Client: The target is the DNA/RNA-binding protein Alba from a Candidatus Bathyarchaeota archaeon. What chemical problem does the site pose for a nanobody?

Consultant: It is a mostly helical surface where nonpolar side chains lie beside polar and charged ones. A binder has to cover the greasy parts without leaving polar groups buried and unpartnered.

Client: Here is the target sequence: MGSQLDTIKVGKKEVWAYVTACITSFNSGCKELTIRARGDAISKAVDVVNSLERSFLKKIDIKDIKISSDELEDGDKKIWKSAIEIRIAIS

And the starting nanobody: QVQLVESGGGLVRTGGSLRLSCAASGSISSNTFFKWYRQAPGLQREWIATIFPNGFTNYASSVEGRFTGSRENEETVYLYLNNLEPEDTAVYYCEVVDFTTGESYWGQGTQVTVSS

Predicted structure:
């Protein structure tokens, strides 16, 4: 149950929206977050982590990076999308 | 080219308040954030606040609860300094930073002096 509360899914919003969500979570007491993205959003997920380092006072540690291939449905067809999961923490 | 101009500094008594402004001249992108810093004589420059496009503001612990940041529009931010103490005496600087490229611009600073 706690993993969904600690996960930021990167989508169509601007980078700063996800950065501010991360900061809000860390300021509320979270020590670790997972940044998740698929397909074209993967580059944006990396931008979120880098921008967080530029804008947040506390040091950001990248604890783990996982890549995968997610199976999704598009109408009657199954498609595969590349995915990334970046686990970050403050120290 | 973008230039930032800080204003609103001055001399104020302990316990007083000031509003600092930072305004960009020229167009800046919507994907920017503003940072406020200060530098007291003989000390290193200290980060004090970051203001995001929607006005969300993150503060250094040294000023949290006393200072408030806000964003009027893409080119202008404010920093409200409340309950000022002599230790807050410094030149206050703003910086604007692009989220994706890291490109940044600095202002020349505005002096805040808090008398006891």
């Amino acid at each position: 149950m706690g993993s969904q509360l600690d996960t930021i899914k990167v989508g169509k919003k601007e980078v700063w929206a996800y950065v501010t969500a991360c900061i809000t979570s860390f300021n509320s007491g979270c020590k670790e977050l997972t940044i998740r993205a698929r397909g074209d959003a993967i580059s944006k997920a990396v931008d979120v982590v880098n921008s967080l380092e530029r804008s947040f006072l506390k040091k950001i540690d990248i604890k783990d990076i996982k890549i995968s291939s997610d199976e999704l449905e598009d109408g009657d067809k199954k498609i595969w999308k590349s995915a990334i999961e970046i686990r970050i923490a403050i120290s | 080219q973008v230039q930032l101009v800080e204003s609103g500094g001055g001399l104020v008594r302990t316990g007083g308040s000031l509003r600092l402004s930072c305004a960009a001249s020229g167009s800046i992108s919507s994907n920017t954030f503003f940072k406020w810093y200060r530098q007291a004589p003989g000390l290193q420059r200290e980060w004090i606040a970051t203001i995001f496009p929607n006005g969300f503001t993150n503060y250094a612990s040294s000023v949290e609860g006393r200072f408030t940041g806000s964003r009027e529009n893409e080119e202008t931010v404010y920093l409200y300094l409340n309950n000022l103490e002599p230790e807050d005496t410094a030149v206050y600087y703003c910086e604007v930073v692009d989220f994706t490229t890291g490109e940044s611009y600095w202002g020349q600073g505005t002096q805040v002096t808090v008398s006891s």

Consultant: Numbering runs sequentially along each chain, with no antibody scheme. All structures and binding outcomes here are computational estimates, and none has been measured. The starting nanobody has no reliably predicted pose on the target.

Client: The first step is F56N, in the binder's CDR2. What happens to binding?

Consultant: It is predicted to go down. An aromatic ring becomes a small polar amide, but neither version docks convincingly, so no contacts explain the drop. The starting design stays.

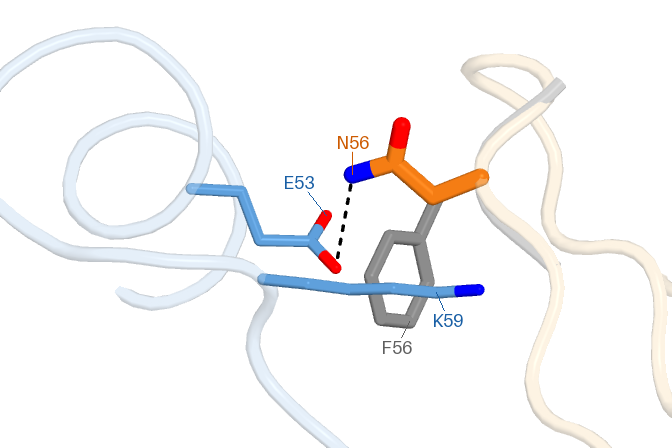
F56N near target E53 and K59, with the old binder laid onto the new pose; close-ups show old side chains in gray, new ones in orange and target residues in blue. Throughout, dashed lines are the polar contacts of just the one model drawn; only those that persist from model to model count as bonds in the text.

Client: Does P53L, also in CDR2, weaken or strengthen the association?

Consultant: It weakens it, by prediction. Leucine removes proline's ring constraint and adds bulk, yet the pose remains uncertain and offers no explanation. We keep proline for now.

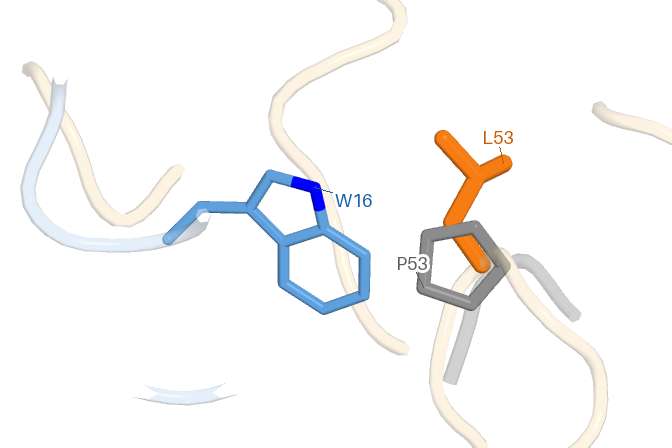
P53L near target W16, with the old binder laid onto the new pose.

Client: Is P53G an improvement on the starting design?

Consultant: Yes, a large predicted improvement. A credible pose appears, with G53 just grazing target W16. Since leucine does not help, the gain probably comes from glycine's small size or backbone freedom, letting the loop settle beside the tryptophan. This becomes the best design so far.

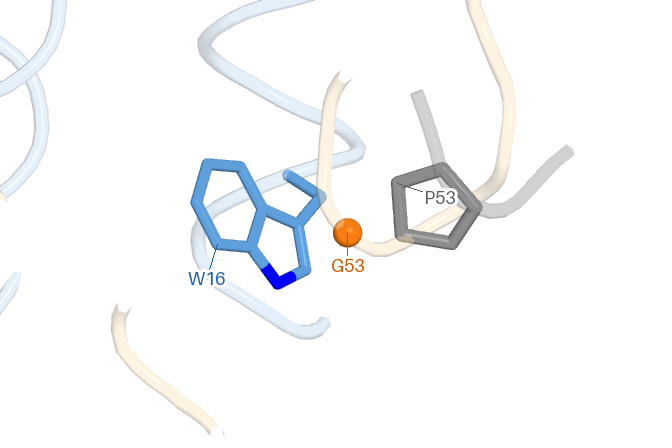
P53G beside target W16.

Client: What does G102L, in CDR3, do to binding?

Consultant: It likely goes up. Glycine only brushes target R54, whereas leucine rests against target S51 and makes a backbone hydrogen bond to R54. Binder E95 gains a salt bridge to R54 and binder F52 reaches target T20, although binder K35 now sits near R54's like charge.

Binder F33 and F99 lose contact with target W16 and D47 respectively, and binder N54 loses its hydrogen bond to T20. The gains apparently outweigh these costs, and L102 is carried forward.

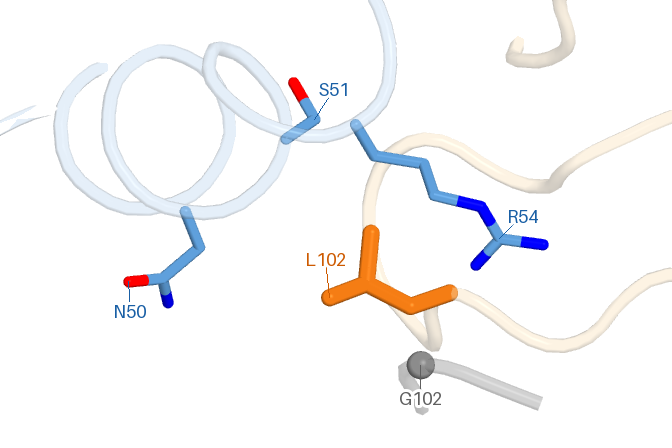
G102L with target N50, S51 and R54.

Client: Does K35A/N54D/N58D/L102R strengthen or weaken the association?

Consultant: It is predicted to weaken it greatly, leaving no dependable pose. Beforehand, K35 in CDR1 hydrogen-bonds to the backbone of target R54, binder N54 lies against target W16, binder N58 skims target I23, N27 and F56, and L102 meets S51 and R54. All four substitutions alter charge, and none can be blamed alone.

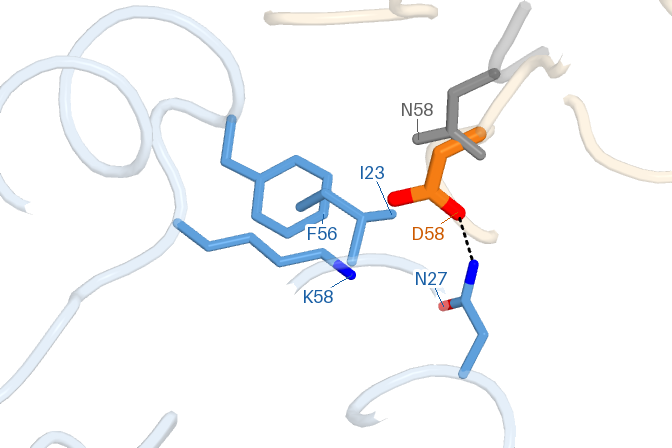
N58D with target I23, N27, F56 and K58.

Client: Is L102E alone better than the best design so far?

Consultant: No, a large step backward in the model. Glutamate might seem a natural partner for target R54, but the pose that held leucine against S51 is no longer trustworthy. Perhaps a carboxylate is too costly to shield from water there.

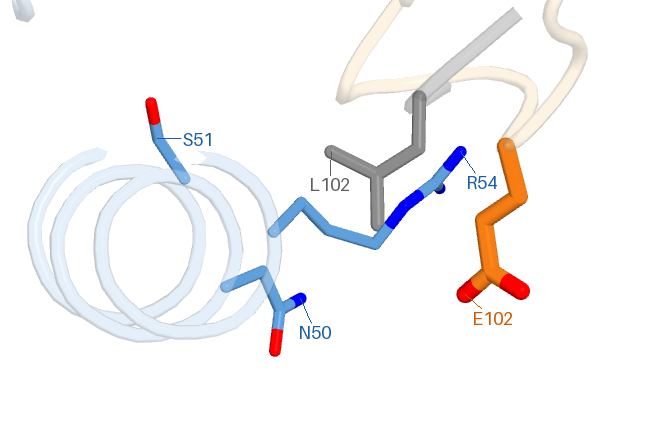
L102E with target N50, S51 and R54.

Client: What happens to binding with F33L, in CDR1?

Consultant: It likely falls sharply. Phenylalanine lies against target R54 and S55, and with leucine the docking becomes uncertain. A flat ring can stack along an arginine, which may be why another nonpolar residue is not enough.

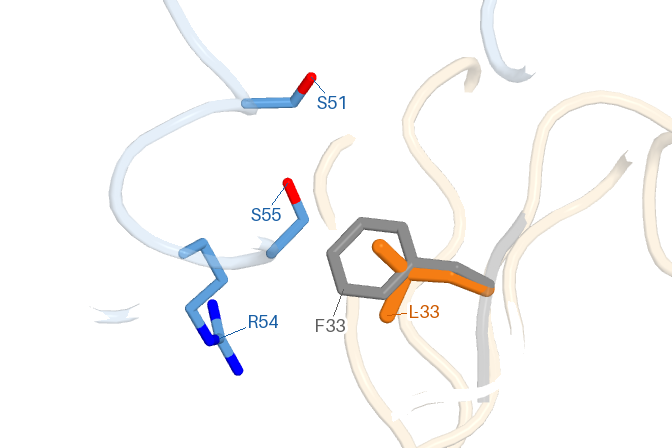
F33L with target S51, R54 and S55, the variant laid onto the earlier design's pose.

Client: Does F99Y, in CDR3, tighten or loosen the association?

Consultant: It loosens it greatly, by prediction. F99 nestles among target V15, W16, V19 and S51, while tyrosine yields no reliable pose. Its extra hydroxyl presumably finds too little room, or no partner, in this mostly nonpolar patch.

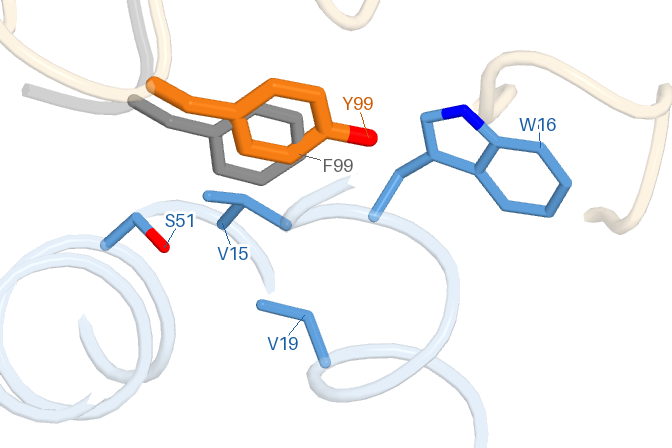
F99Y with target V15, W16, V19 and S51.

Client: Is F52Y, in CDR2, an improvement?

Consultant: No, it is predicted to be far worse. F52 covers target W16, V19, T20, I23 and S55, and the tyrosine variant cannot be placed with confidence. A position so surrounded may have no space for a hydroxyl.

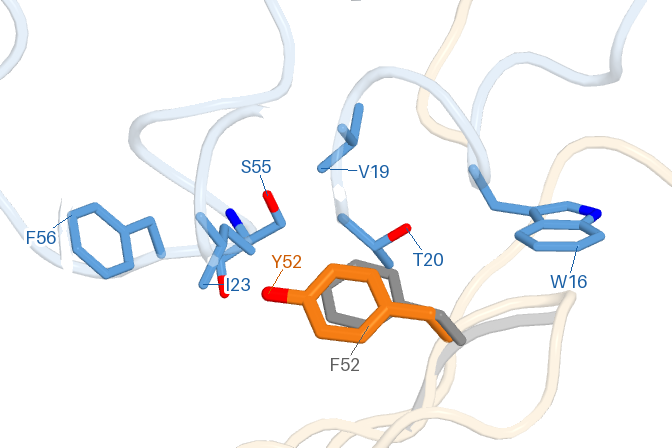
F52Y with target W16, V19, T20, I23, S55 and F56, the variant laid onto the earlier design's pose.

Client: How does binding respond to L102T?

Consultant: It likely drops a long way. Threonine only grazes target R54, losing leucine's backbone hydrogen bond and its contact with S51. Binder F52 leaves T20 and F99 leaves V19. F33 regains W16, F99 regains D47 and K35 escapes R54's charge, so much of the earlier G102L rearrangement reverses. Threonine seems too short or too polar to stand in for leucine.

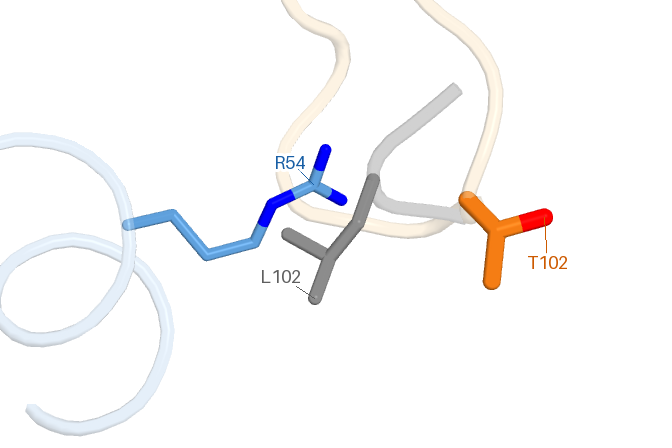
L102T near target R54, with the old binder laid onto the new pose.

Client: Does F52W/G53A/T100R/L102K weaken or strengthen the association?

Consultant: The prediction is a severe weakening, with no credible pose. The substitutions enlarge both CDR2 residues beside target W16, replace the CDR3 threonine that hydrogen-bonds to target D47, and put a positive charge near target R54. Crowding and repulsion are both plausible, but cannot be separated.

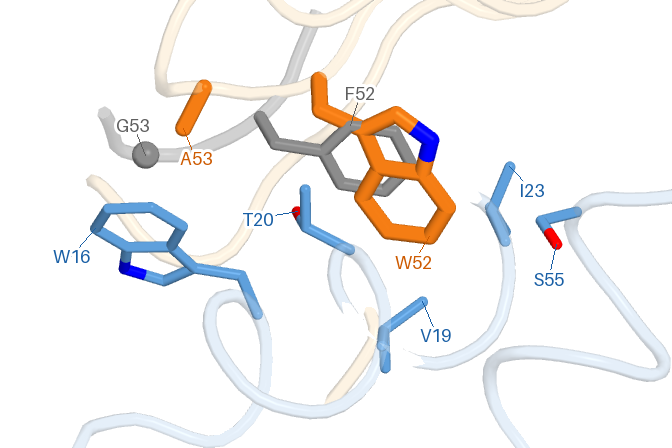
F52W and G53A with target W16, V19, T20, I23 and S55.

Client: Does F52I/N54G/V97T/T100S improve on the best design so far?

Consultant: Yes, it is a predicted improvement. I52 keeps target W16, V19, T20 and S55 but gives up I23. Binder G54 and, in CDR3, T97 only brush target W16 and R54 respectively, where their predecessors sat snugly. S100 retains the hydrogen bond to D47 without threonine's packing.

Lighter contact does not obviously explain a gain, though less bulk may ease the fit. No single substitution earns the credit, and all four are carried forward.

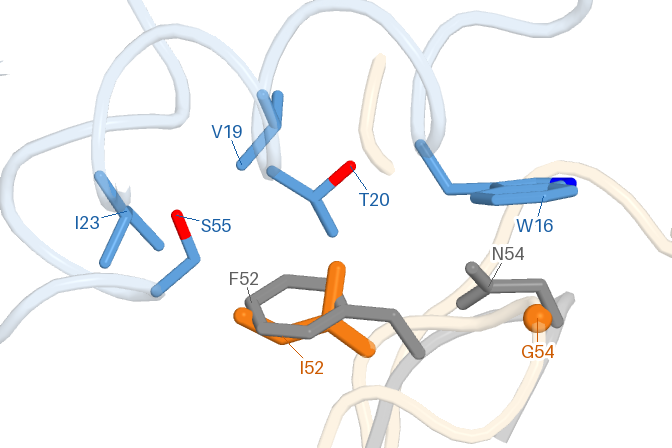
F52I and N54G with target W16, V19, T20, I23 and S55.

Client: What happens to binding in the F99W variant?

Consultant: It likely goes down. Tryptophan keeps phenylalanine's contacts with target V15, W16, V19 and S51 and adds S55. However, binder I52 loses T20, and L102 loses a contact it now has with target N50. The larger ring appears to gain ground at its neighbours' expense, so F99 stays.

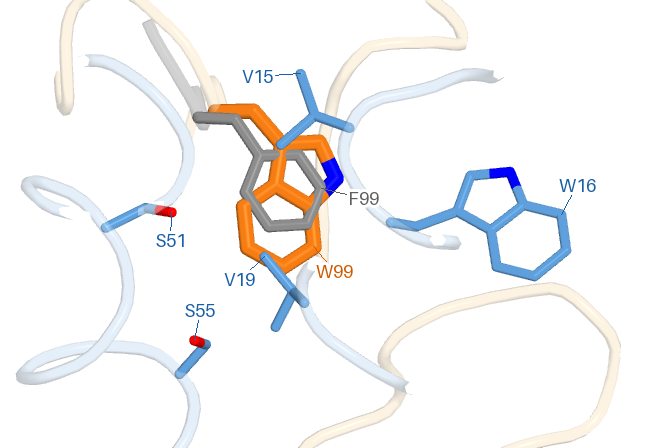
F99W with target V15, W16, V19, S51 and S55.

Client: Does K35R/I52L/F56N/L102I strengthen or weaken the association?

Consultant: It weakens it greatly in the model, and the pose becomes unreliable. Three substitutions look conservative, but they alter K35's hydrogen-bonding group at target R54 and the branching of I52 and L102, both closely fitted. F56N also removes a binder ring that lies on target T20 and I23. Any of these could contribute.

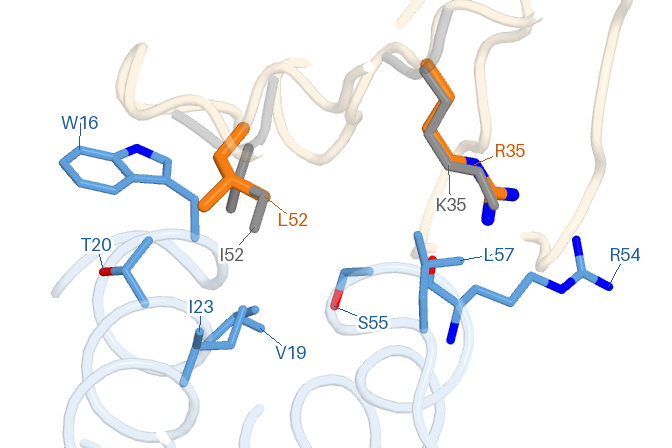
I52L and K35R with target W16, V19, T20, I23, R54, S55 and L57, the variant laid onto the earlier design's pose.

Client: Is T97I an improvement?

Consultant: No, the two are predicted to be roughly equal. Isoleucine presses against target R54 where threonine hardly reaches it, but the added contact brings no clear benefit. T97 stays.

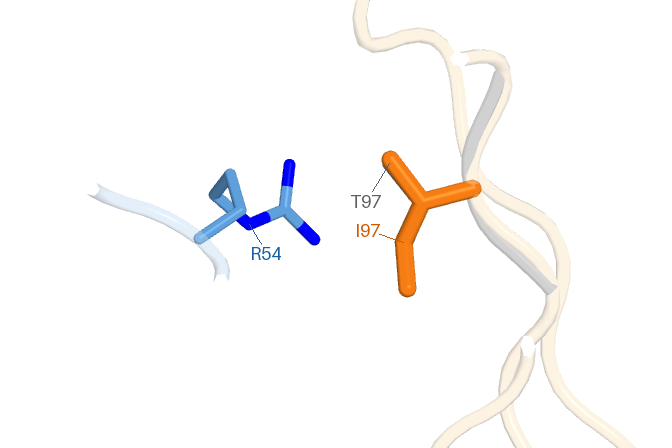
T97I beside target R54.

Client: What does G54D, in CDR2, do to binding?

Consultant: It likely goes down. Both residues only skim target W16. Binder T50 gains a hydrogen bond to the backbone of target S55, but I52 loses V19 and S55. Aspartate may shift the loop and unseat the isoleucine, so we keep glycine.

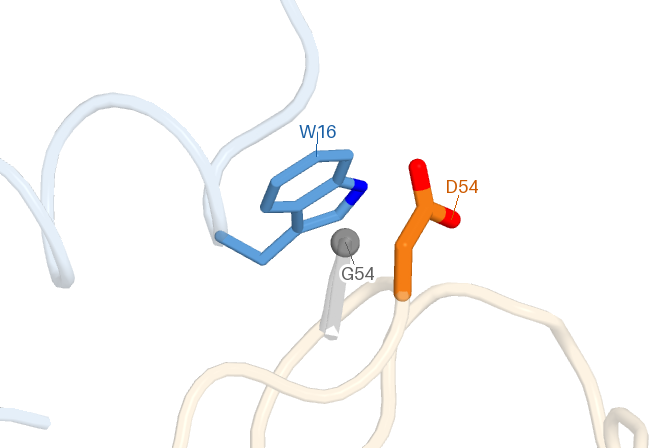
G54D beside target W16.

Client: Does S100R weaken or strengthen the association?

Consultant: It is predicted to weaken it. Arginine lies against target D47 but forms no salt bridge, and serine's hydrogen bond is lost. A well-placed hydroxyl seems worth more here than a nearby opposite charge.

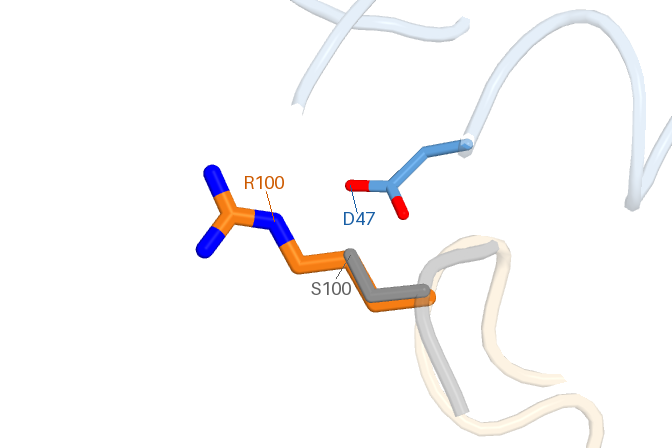
S100R beside target D47.

Client: Which design comes out best overall?

Consultant: The one carrying F52I/P53G/N54G/V97T/T100S/G102L. It has a confidently modelled interface and is predicted to bind far better than the start.

Its sequence is: QVQLVESGGGLVRTGGSLRLSCAASGSISSNTFFKWYRQAPGLQREWIATIIGGGFTNYASSVEGRFTGSRENEETVYLYLNNLEPEDTAVYYCEVTDFSTLESYWGQGTQVTVSS

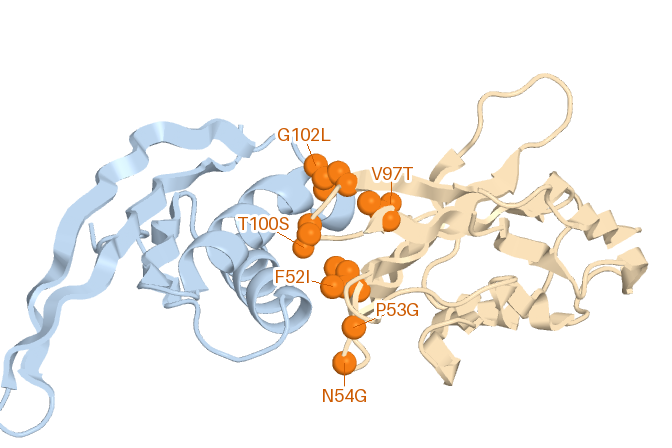
The final complex, with the target in pale blue, the binder in pale orange and side chains that differ from the start as orange spheres.

Client: So what does this target want from a binder?

Consultant: The predictions favor well-fitted nonpolar side chains around target W16 and V19: phenylalanine at binder 99 and isoleucine, or phenylalanine in earlier designs, at 52. Binder F56 covers target T20 and I23, and framework W47 covers L57. Glycine suits binder 53, and does better than aspartate at 54.

Around target R54, they favor an aromatic ring at binder 33 and leucine at 102, with K35 hydrogen-bonding to the target backbone. Target D47 suits a small hydroxyl at binder 100, while 97 accepts threonine or isoleucine.

They disfavor tyrosine at binder 52 or 99, tryptophan at 99, leucine at 33 and threonine at 102. They also argue against adding a charge merely because its opposite is nearby, as with glutamate at 102 or arginine at 100.